# Side-chain replacements in a nanobody designed against a viral A-type inclusion protein

The target was a viral A-type inclusion protein from Bacteroidota, or possibly one domain of it. The site lay on its helices, where leucines sat among charged and polar residues.

Target sequence: MTKGLRTSLLILMLTLFVSVSHSQESGEEPNKMISVMASHDEVMNDMPKLSKLINKLTTRANASYKKEKYELAIKNLKAANQSMVSWMENFSERFDADEMMKGKQLTEEKKKWLLEEEKKIALLKEEIDLSISQAERILNN

Starting nanobody: QLQLVESGGGLVQAGGSMRLSCAASRNIDSYLVGWHRQAPGKQRELVAKILNGMTYYADSVKGRFTISRDNTKNTVYLQMNSLKVEDTAVYYCAAETISDVPSYWGQGTQVTVSS

Computed backbone of the complex, before any changes:
Amino acid sequence: MTKGLRTSLLILMLTLFVSVSHSQESGEEPNKMISVMASHDEVMNDMPKLSKLINKLTTRANASYKKEKYELAIKNLKAANQSMVSWMENFSERFDADEMMKGKQLTEEKKKWLLEEEKKIALLKEEIDLSISQAERILNN
Amino acid sequence: QLQLVESGGGLVQAGGSMRLSCAASRNIDSYLVGWHRQAPGKQRELVAKILNGMTYYADSVKGRFTISRDNTKNTVYLQMNSLKVEDTAVYYCAAETISDVPSYWGQGTQVTVSS
Repeated sequence: MTKGLRTSLLILMLTLFVSVSHSQESGEEPNKMISVMASHDEVMNDMPKLSKLINKLTTRANASYKKEKYELAIKNLKAANQSMVSWMENFSERFDADEMMKGKQLTEEKKKWLLEEEKKIALLKEEIDLSISQAERILNN
Repeated sequence: QLQLVESGGGLVQAGGSMRLSCAASRNIDSYLVGWHRQAPGKQRELVAKILNGMTYYADSVKGRFTISRDNTKNTVYLQMNSLKVEDTAVYYCAAETISDVPSYWGQGTQVTVSS
């Protein structure tokens, strides 16, 4: 069982919390901010693993005269890390803390922004997962 | 604004090979590009994807299909070997990136594998 299964369980639990407010049932999916923030937390949990993989690959690259595959994997891990940082910076410019953490109602414009950000965090997870998978394959060969 | 055009589909005998191409109207180096397929009466499914040399394959095609990218031609390929009747589907190319909100899809190309 992997982080994906824990993410699915968190999404289910978050939808149960949203049902406490009956006014939330009639608007845009209030669970979407909760789901996006849960996805953010899952992505942040991967940061130590990215760092560990970069360190292992750097050691292998320095010890190898055929280091191209290690350097590619390092580049991709660093790019994934930068994508995480950039996403959070942009997200924090679009939404305030009350909107993120306390269920403050979103304007119609910000509901559209949240749909965009939901897609972006999903793509970020894809990039992270691909970079980890590549690194692990290279390290196990 | 980004257009994707698939080509290379057609009729092939089981055990045969075929290469699909997905040509993009502009640079897609930063895009996650995937091949998807939809068999009659089934949901569209991911077959393979590529980002910056990182690849993923569905279990049903591992070892038989290879995704690759030629950035000088803005083209992503799907090399399909050891084809089976169950590979029969319309194959779609899709491209996505964090910096661009829309997902872009091609119109699809038919692959028919006869026994």

All structures and binding effects were computed rather than measured, and may be mistaken. Residues were numbered sequentially along each chain, not by an antibody scheme. Each mutant was made from, and compared with, the best design so far, termed the incumbent. All replacements were in the binder.

## L51I and M54F

In CDR2, Leu51 rested against target Glu127 and Leu130, and Met54 against Asn76, Leu130, Ser131 and Gln134. Together, L51I and M54F were predicted to strongly disfavor binding. The mutant could not be placed reliably on the target, so its contacts offered no explanation.

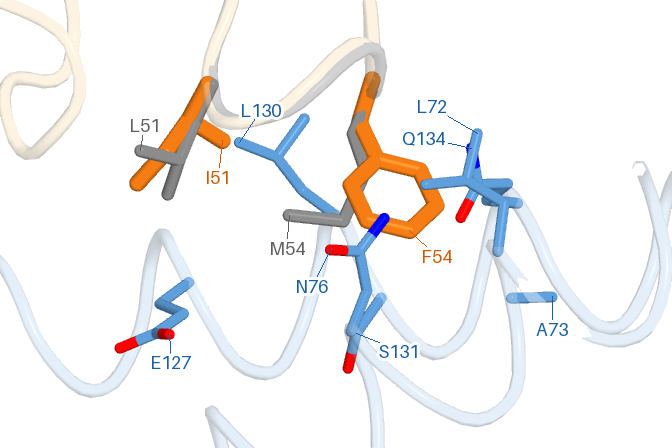
L51I and M54F laid onto the earlier pose near target Asn76, Glu127 and Leu130, with old side chains gray, new ones orange and target residues blue. Only one of the repeated predictions is pictured each time, with dashes for its possible hydrogen bonds; the description keeps to bonds found in a majority of the models.

## N52R

Asn52 in CDR2 made a backbone hydrogen bond to target Asn76. The predicted consequence of N52R for complex formation was a gain, and this mutant became the incumbent. Arg52 formed a salt bridge with target Glu127, suggesting that a long, positive side chain reached a charge the asparagine had left unused.

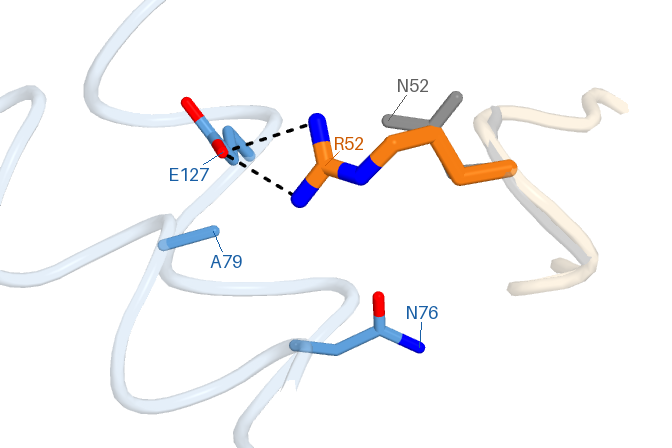
N52R near target Asn76 and Glu127, with the old binder laid onto the new pose.

## M54L

Met54 lay among target Asn76, Leu130, Ser131 and Gln134. M54L was modelled as highly unfavorable. Leucine kept those partners, but binder Leu32 lost target Glu126 and binder Leu51 lost target Leu130. The branched side chain may have fitted less well than flexible methionine, disturbing nearby packing.

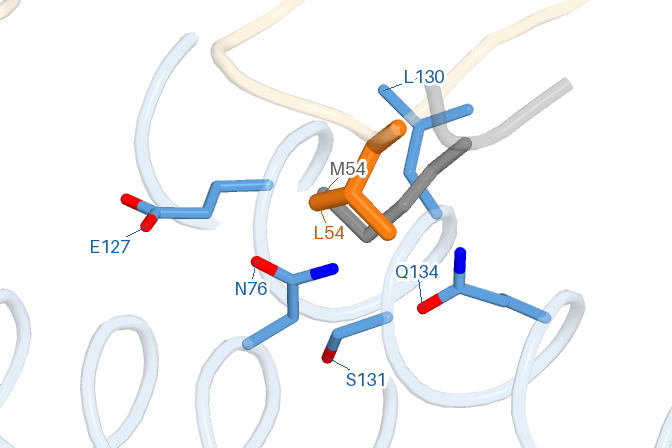
M54L among target Asn76, Leu130, Ser131 and Gln134.

## V101N and S103N

In CDR3, Val101 made a backbone hydrogen bond to target Lys119, which Ser103 only grazed. V101N with S103N was predicted to disfavor binding. Both contacts persisted and Asn101 also met target Glu116, leaving the decline unexplained.

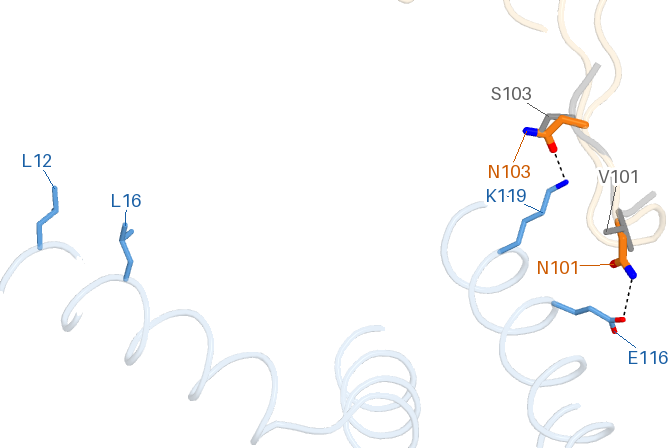
V101N and S103N near target Glu116 and Lys119.

## G34Y

Gly34 in CDR1 had no lasting contact with the target. G34Y brought a computed loss in complex formation. Tyrosine found no steady partner either, and its ring may have crowded the nanobody's own residues.

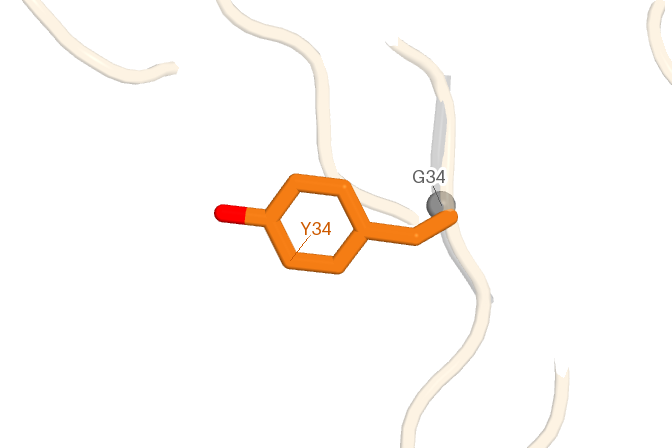
G34Y, with no target residue close enough to draw.

## A95V

Ala95 in CDR3 made no consistent target contact. A95V was predicted to be very unfavorable. Valine also stayed off the target, so the cost was perhaps indirect, arising from added bulk at the base of the loop.

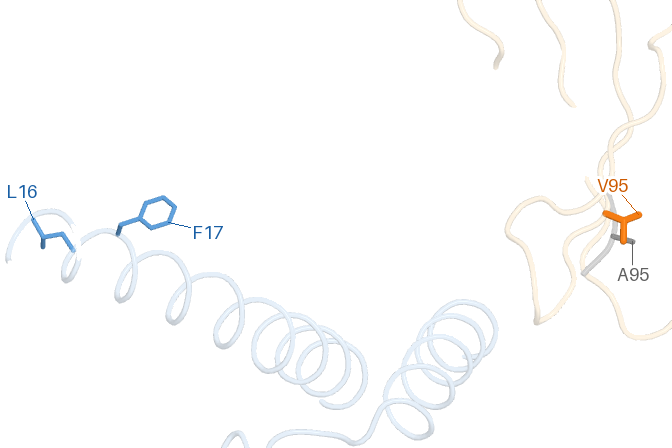
A95V with target Leu16 and Phe17.

## I98N and D100N

In CDR3, Ile98 leaned on target Lys120 and Leu123, while Asp100 had no regular partner. I98N with D100N was expected to greatly disfavor binding. Asn98 kept the same neighbors and Asn100 gained none, but the binder shifted. A polar amide plausibly suited the leucine and the lysine's hydrocarbon stem poorly, although D100N could also have contributed.

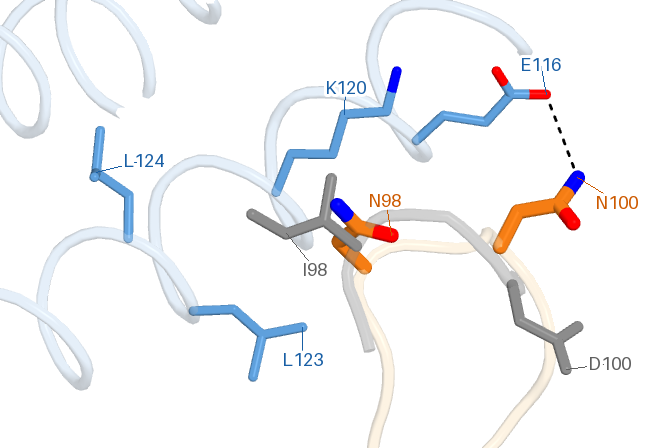
I98N and D100N near target Lys120 and Leu123.

## T55Y and I98L

Thr55 in CDR2 made a backbone hydrogen bond to target Arg137, and Ile98 touched target Lys120 and Leu123. T55Y with I98L gave a predicted gain in complex formation, and both were carried forward.

Tyr55 kept the backbone bond and added packing and further hydrogen bonding with Arg137, while Leu98 retained the isoleucine's partners. Elsewhere, binder Leu32 reached target Leu123, binder Lys49 reached target Leu130, and binder Arg52 made a backbone bond to target Asn76. Aromatic rings pack well against arginine, which may have helped, but neither replacement was tested alone.

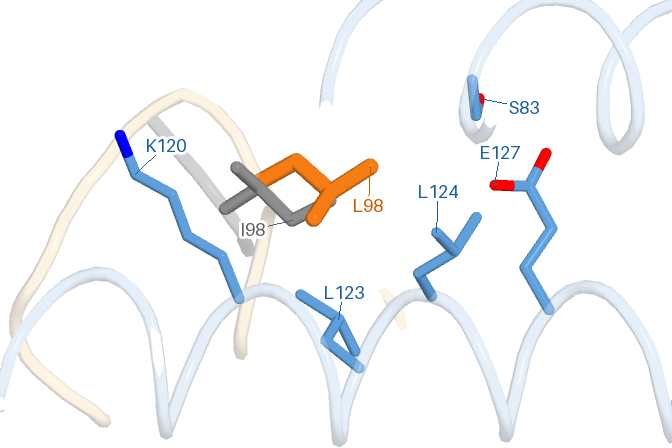
I98L beside target Lys120, Leu123 and Leu124.

## G53F and L98Q

Gly53 in CDR2 made a backbone hydrogen bond to target Gln134, and Leu98 contacted target Lys120 and Leu123. G53F with L98Q was computed to be strongly unfavorable. Those contacts survived and Phe53 added packing against target Leu72 and Asn76, but the binder moved. Its Arg52 lost the backbone bond to Asn76, and its Val101 left target Glu116. Bulk at 53, polarity at 98 or both may have displaced it.

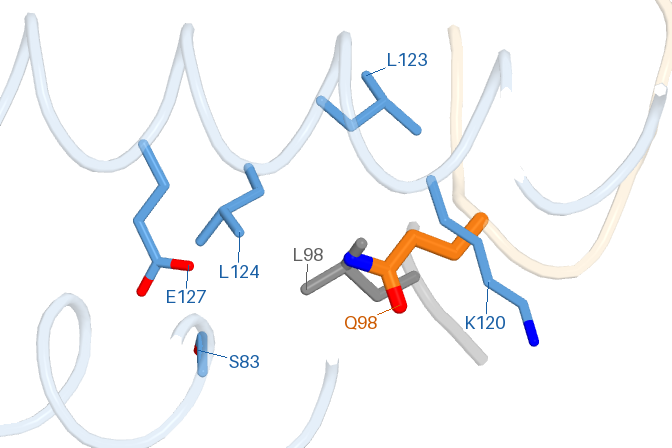
L98Q beside target Lys120, Leu123 and Leu124.

## G53S and E96D

Gly53 held target Gln134 through a backbone bond, while Glu96 in CDR3 touched target Leu123 and lay near the like charge of target Glu126. G53S with E96D was predicted to favor binding, and this mutant became the incumbent.

Ser53 kept the backbone bond, touched target Leu72 and hydrogen-bonded to Asn76 and Gln134. Asp96 stayed on Leu123 and formed a salt bridge with target Lys119. Binder Lys49 lost target Leu130, and binder Arg52 lost its backbone bond to Asn76. A small hydroxyl between the target's amides, relief of charge repulsion, or both could have outweighed those losses.

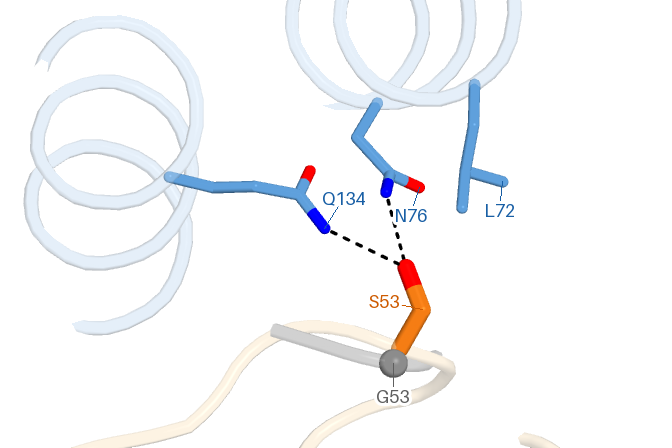
G53S among target Leu72, Asn76 and Gln134.

## S53M and D96S

Ser53 hydrogen-bonded to target Asn76 and Gln134, and Asp96 paired with target Lys119. The modelled consequence of S53M with D96S was a large loss in complex formation. Met53 kept only the packing on target Leu72 and the backbone bond to Gln134, and Ser96 only target Leu123. Binder residues 101 to 103 also lost their hydrogen bonds to Lys119. Polar contacts thus thinned in both loops, and either could have mattered.

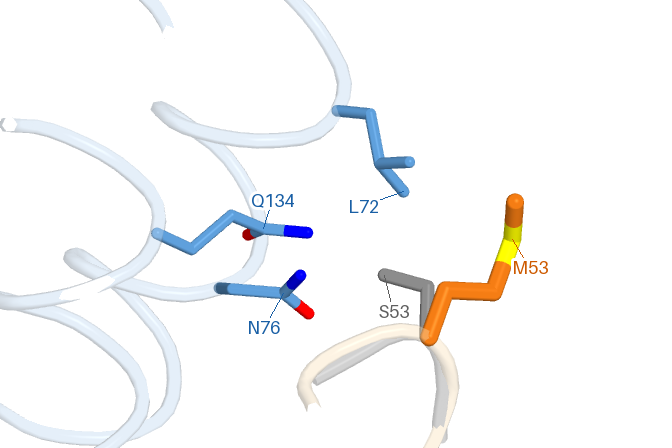
S53M among target Leu72, Asn76 and Gln134.

## Y55R and L98V

Tyr55 lay against target Arg137, and Leu98 against target Lys120 and Leu123. Y55R with L98V was predicted to be unfavorable. Val98 kept its neighbors, whereas Arg55 merely brushed target Leu130 and Arg137. Repulsion between the arginines or valine's shorter reach may have been responsible.

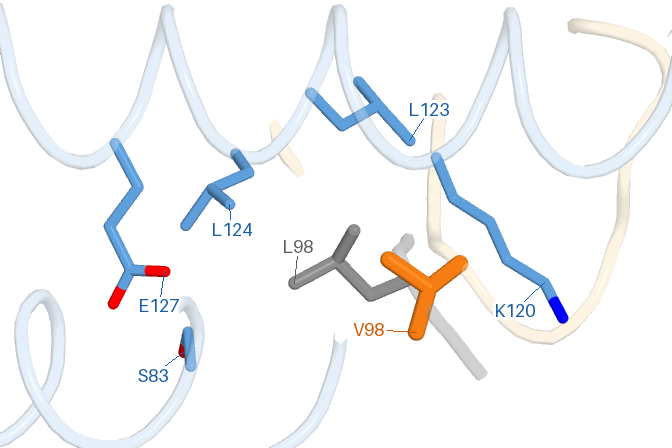
L98V beside target Lys120, Leu123 and Leu124.

## Y55I and D96N

Tyr55 engaged target Arg137, and Asp96 engaged target Lys119 and Leu123. Y55I with D96N was computed to strongly disfavor binding. Ile55 scarcely reached the target, Asn96 kept Leu123 without the salt bridge, and binder Leu98 lost target Lys120. Removal of the ring was a plausible cause, though not separable from D96N.

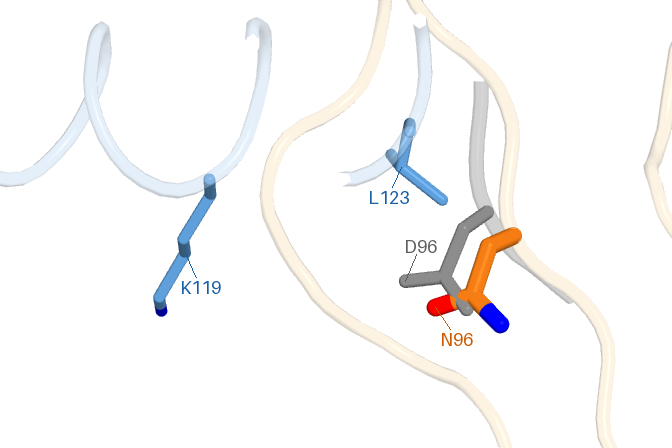
D96N near target Lys119 and Leu123.

## L98I and S103F

Leu98 touched target Lys120 and Leu123, and Ser103 hydrogen-bonded to target Lys119. L98I with S103F produced a large predicted loss in complex formation. Ile98 kept the packing, but Phe103 had no stable partner. Since isoleucine had served in earlier incumbents, phenylalanine seemed the likelier cause, although this was not isolated.

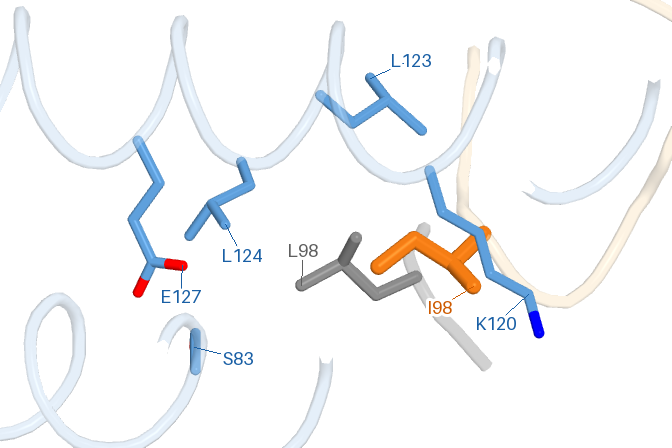
L98I beside target Lys120, Leu123 and Leu124.

## M54S

Met54 was nestled against target Asn76, Leu130, Ser131 and Gln134. M54S was modelled as very unfavorable. Serine hydrogen-bonded to Asn76 and Gln134 and still touched Leu130, but no longer reached Ser131. The new bonds apparently could not make up for methionine's larger nonpolar surface.

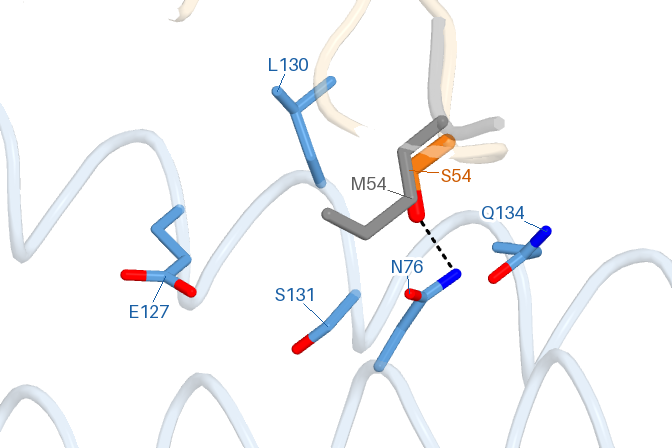
M54S among target Asn76, Leu130, Ser131 and Gln134.

## L98E and V101D

Leu98 rested on target Lys120 and Leu123, while Val101 touched target Glu116 and made a backbone bond to Lys119. L98E with V101D was expected to disfavor binding. Glu98 made only glancing contact, and Asp101 kept just the backbone bond. Binder Asp96 lost Leu123, and binder Pro102 and Ser103 lost their bonds to Lys119. The acids probably suited nonpolar packing poorly, and Glu116 may have repelled Asp101.

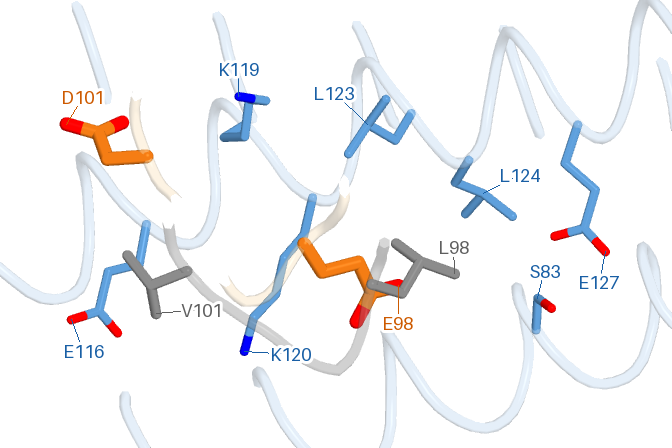
L98E and V101D near target Glu116, Lys119, Lys120 and Leu123.

## L51H and Y55F

Leu51 contacted target Glu127 and Leu130, and Tyr55 had packing and a backbone bond with target Arg137. The computed consequence of L51H with Y55F was a large loss in complex formation. His51 lost Leu130, and Phe55 kept only the packing. Binder Leu32 left target Glu126, and binder Arg52 lost a hydrogen bond to target Asn76. Either the polar ring at 51 or the missing hydroxyl at 55 may have unsettled CDR2.

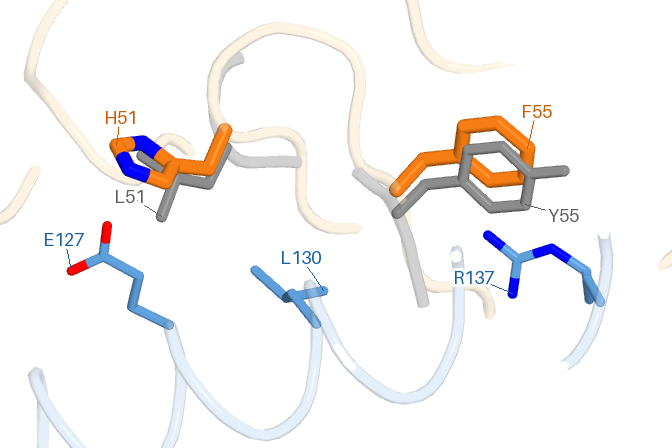
L51H and Y55F near target Glu127, Leu130 and Arg137.

## D96A

Asp96 formed a salt bridge with target Lys119 and touched Leu123. D96A was predicted to have essentially no effect, and the incumbent was retained. Ala96 kept Leu123, but the salt bridge disappeared, along with the hydrogen bonds from binder residues 101 to 103 to Lys119. This network therefore seemed dispensable here, perhaps because its benefit was offset by the cost of removing water from charged groups.

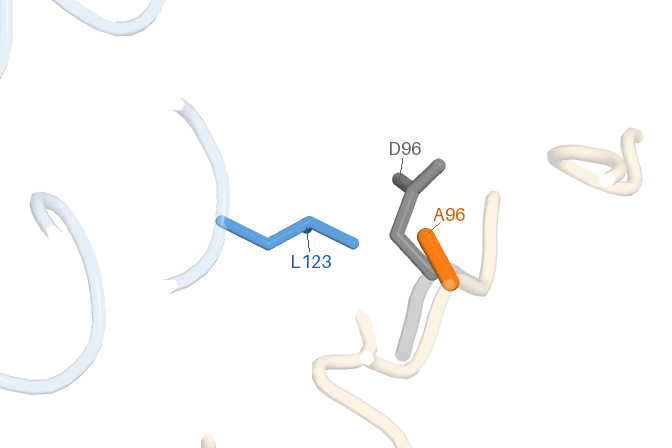
D96A near target Leu123, with the old binder laid onto the new pose.

## The final design and the target's preferences

The best design carried N52R, G53S, T55Y, E96D and I98L. It was predicted to be far better than the starting nanobody, and its interface was modelled with confidence.

Final sequence: QLQLVESGGGLVQAGGSMRLSCAASRNIDSYLVGWHRQAPGKQRELVAKILRSMYYYADSVKGRFTISRDNTKNTVYLQMNSLKVEDTAVYYCAADTLSDVPSYWGQGTQVTVSS

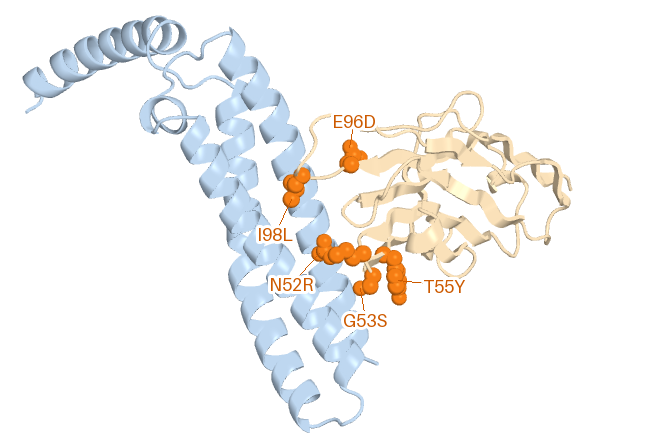
The final complex, with the target pale blue, the binder pale orange and side chains that differ from the start as orange spheres.

The predictions favored a closely fitted CDR2. The clearest evidence, from single replacements, supported a positive Arg52 opposite target Glu127 and a long, flexible Met54 against target Leu130 and its polar neighbors. Paired replacements suggested a nonpolar Leu51 on Leu130, a small hydrogen-bonding Ser53 between target Asn76 and Gln134, and an aromatic Tyr55 against target Arg137. Binder Leu32 and Lys49 engaged target Glu126 but were never varied.

In CDR3, the predictions favored designs with Leu98 on target Lys120 and Leu123, Val101 on target Glu116, and Ser103 beside target Lys119, again on paired evidence. Binder position 96 accepted aspartate or alanine, so a salt bridge there appeared optional. The predictions disfavored leucine or serine at binder position 54, pairs that put polar residues at 98 or large ones at 53, and added bulk at 34 and 95, where it gained no steady target contact.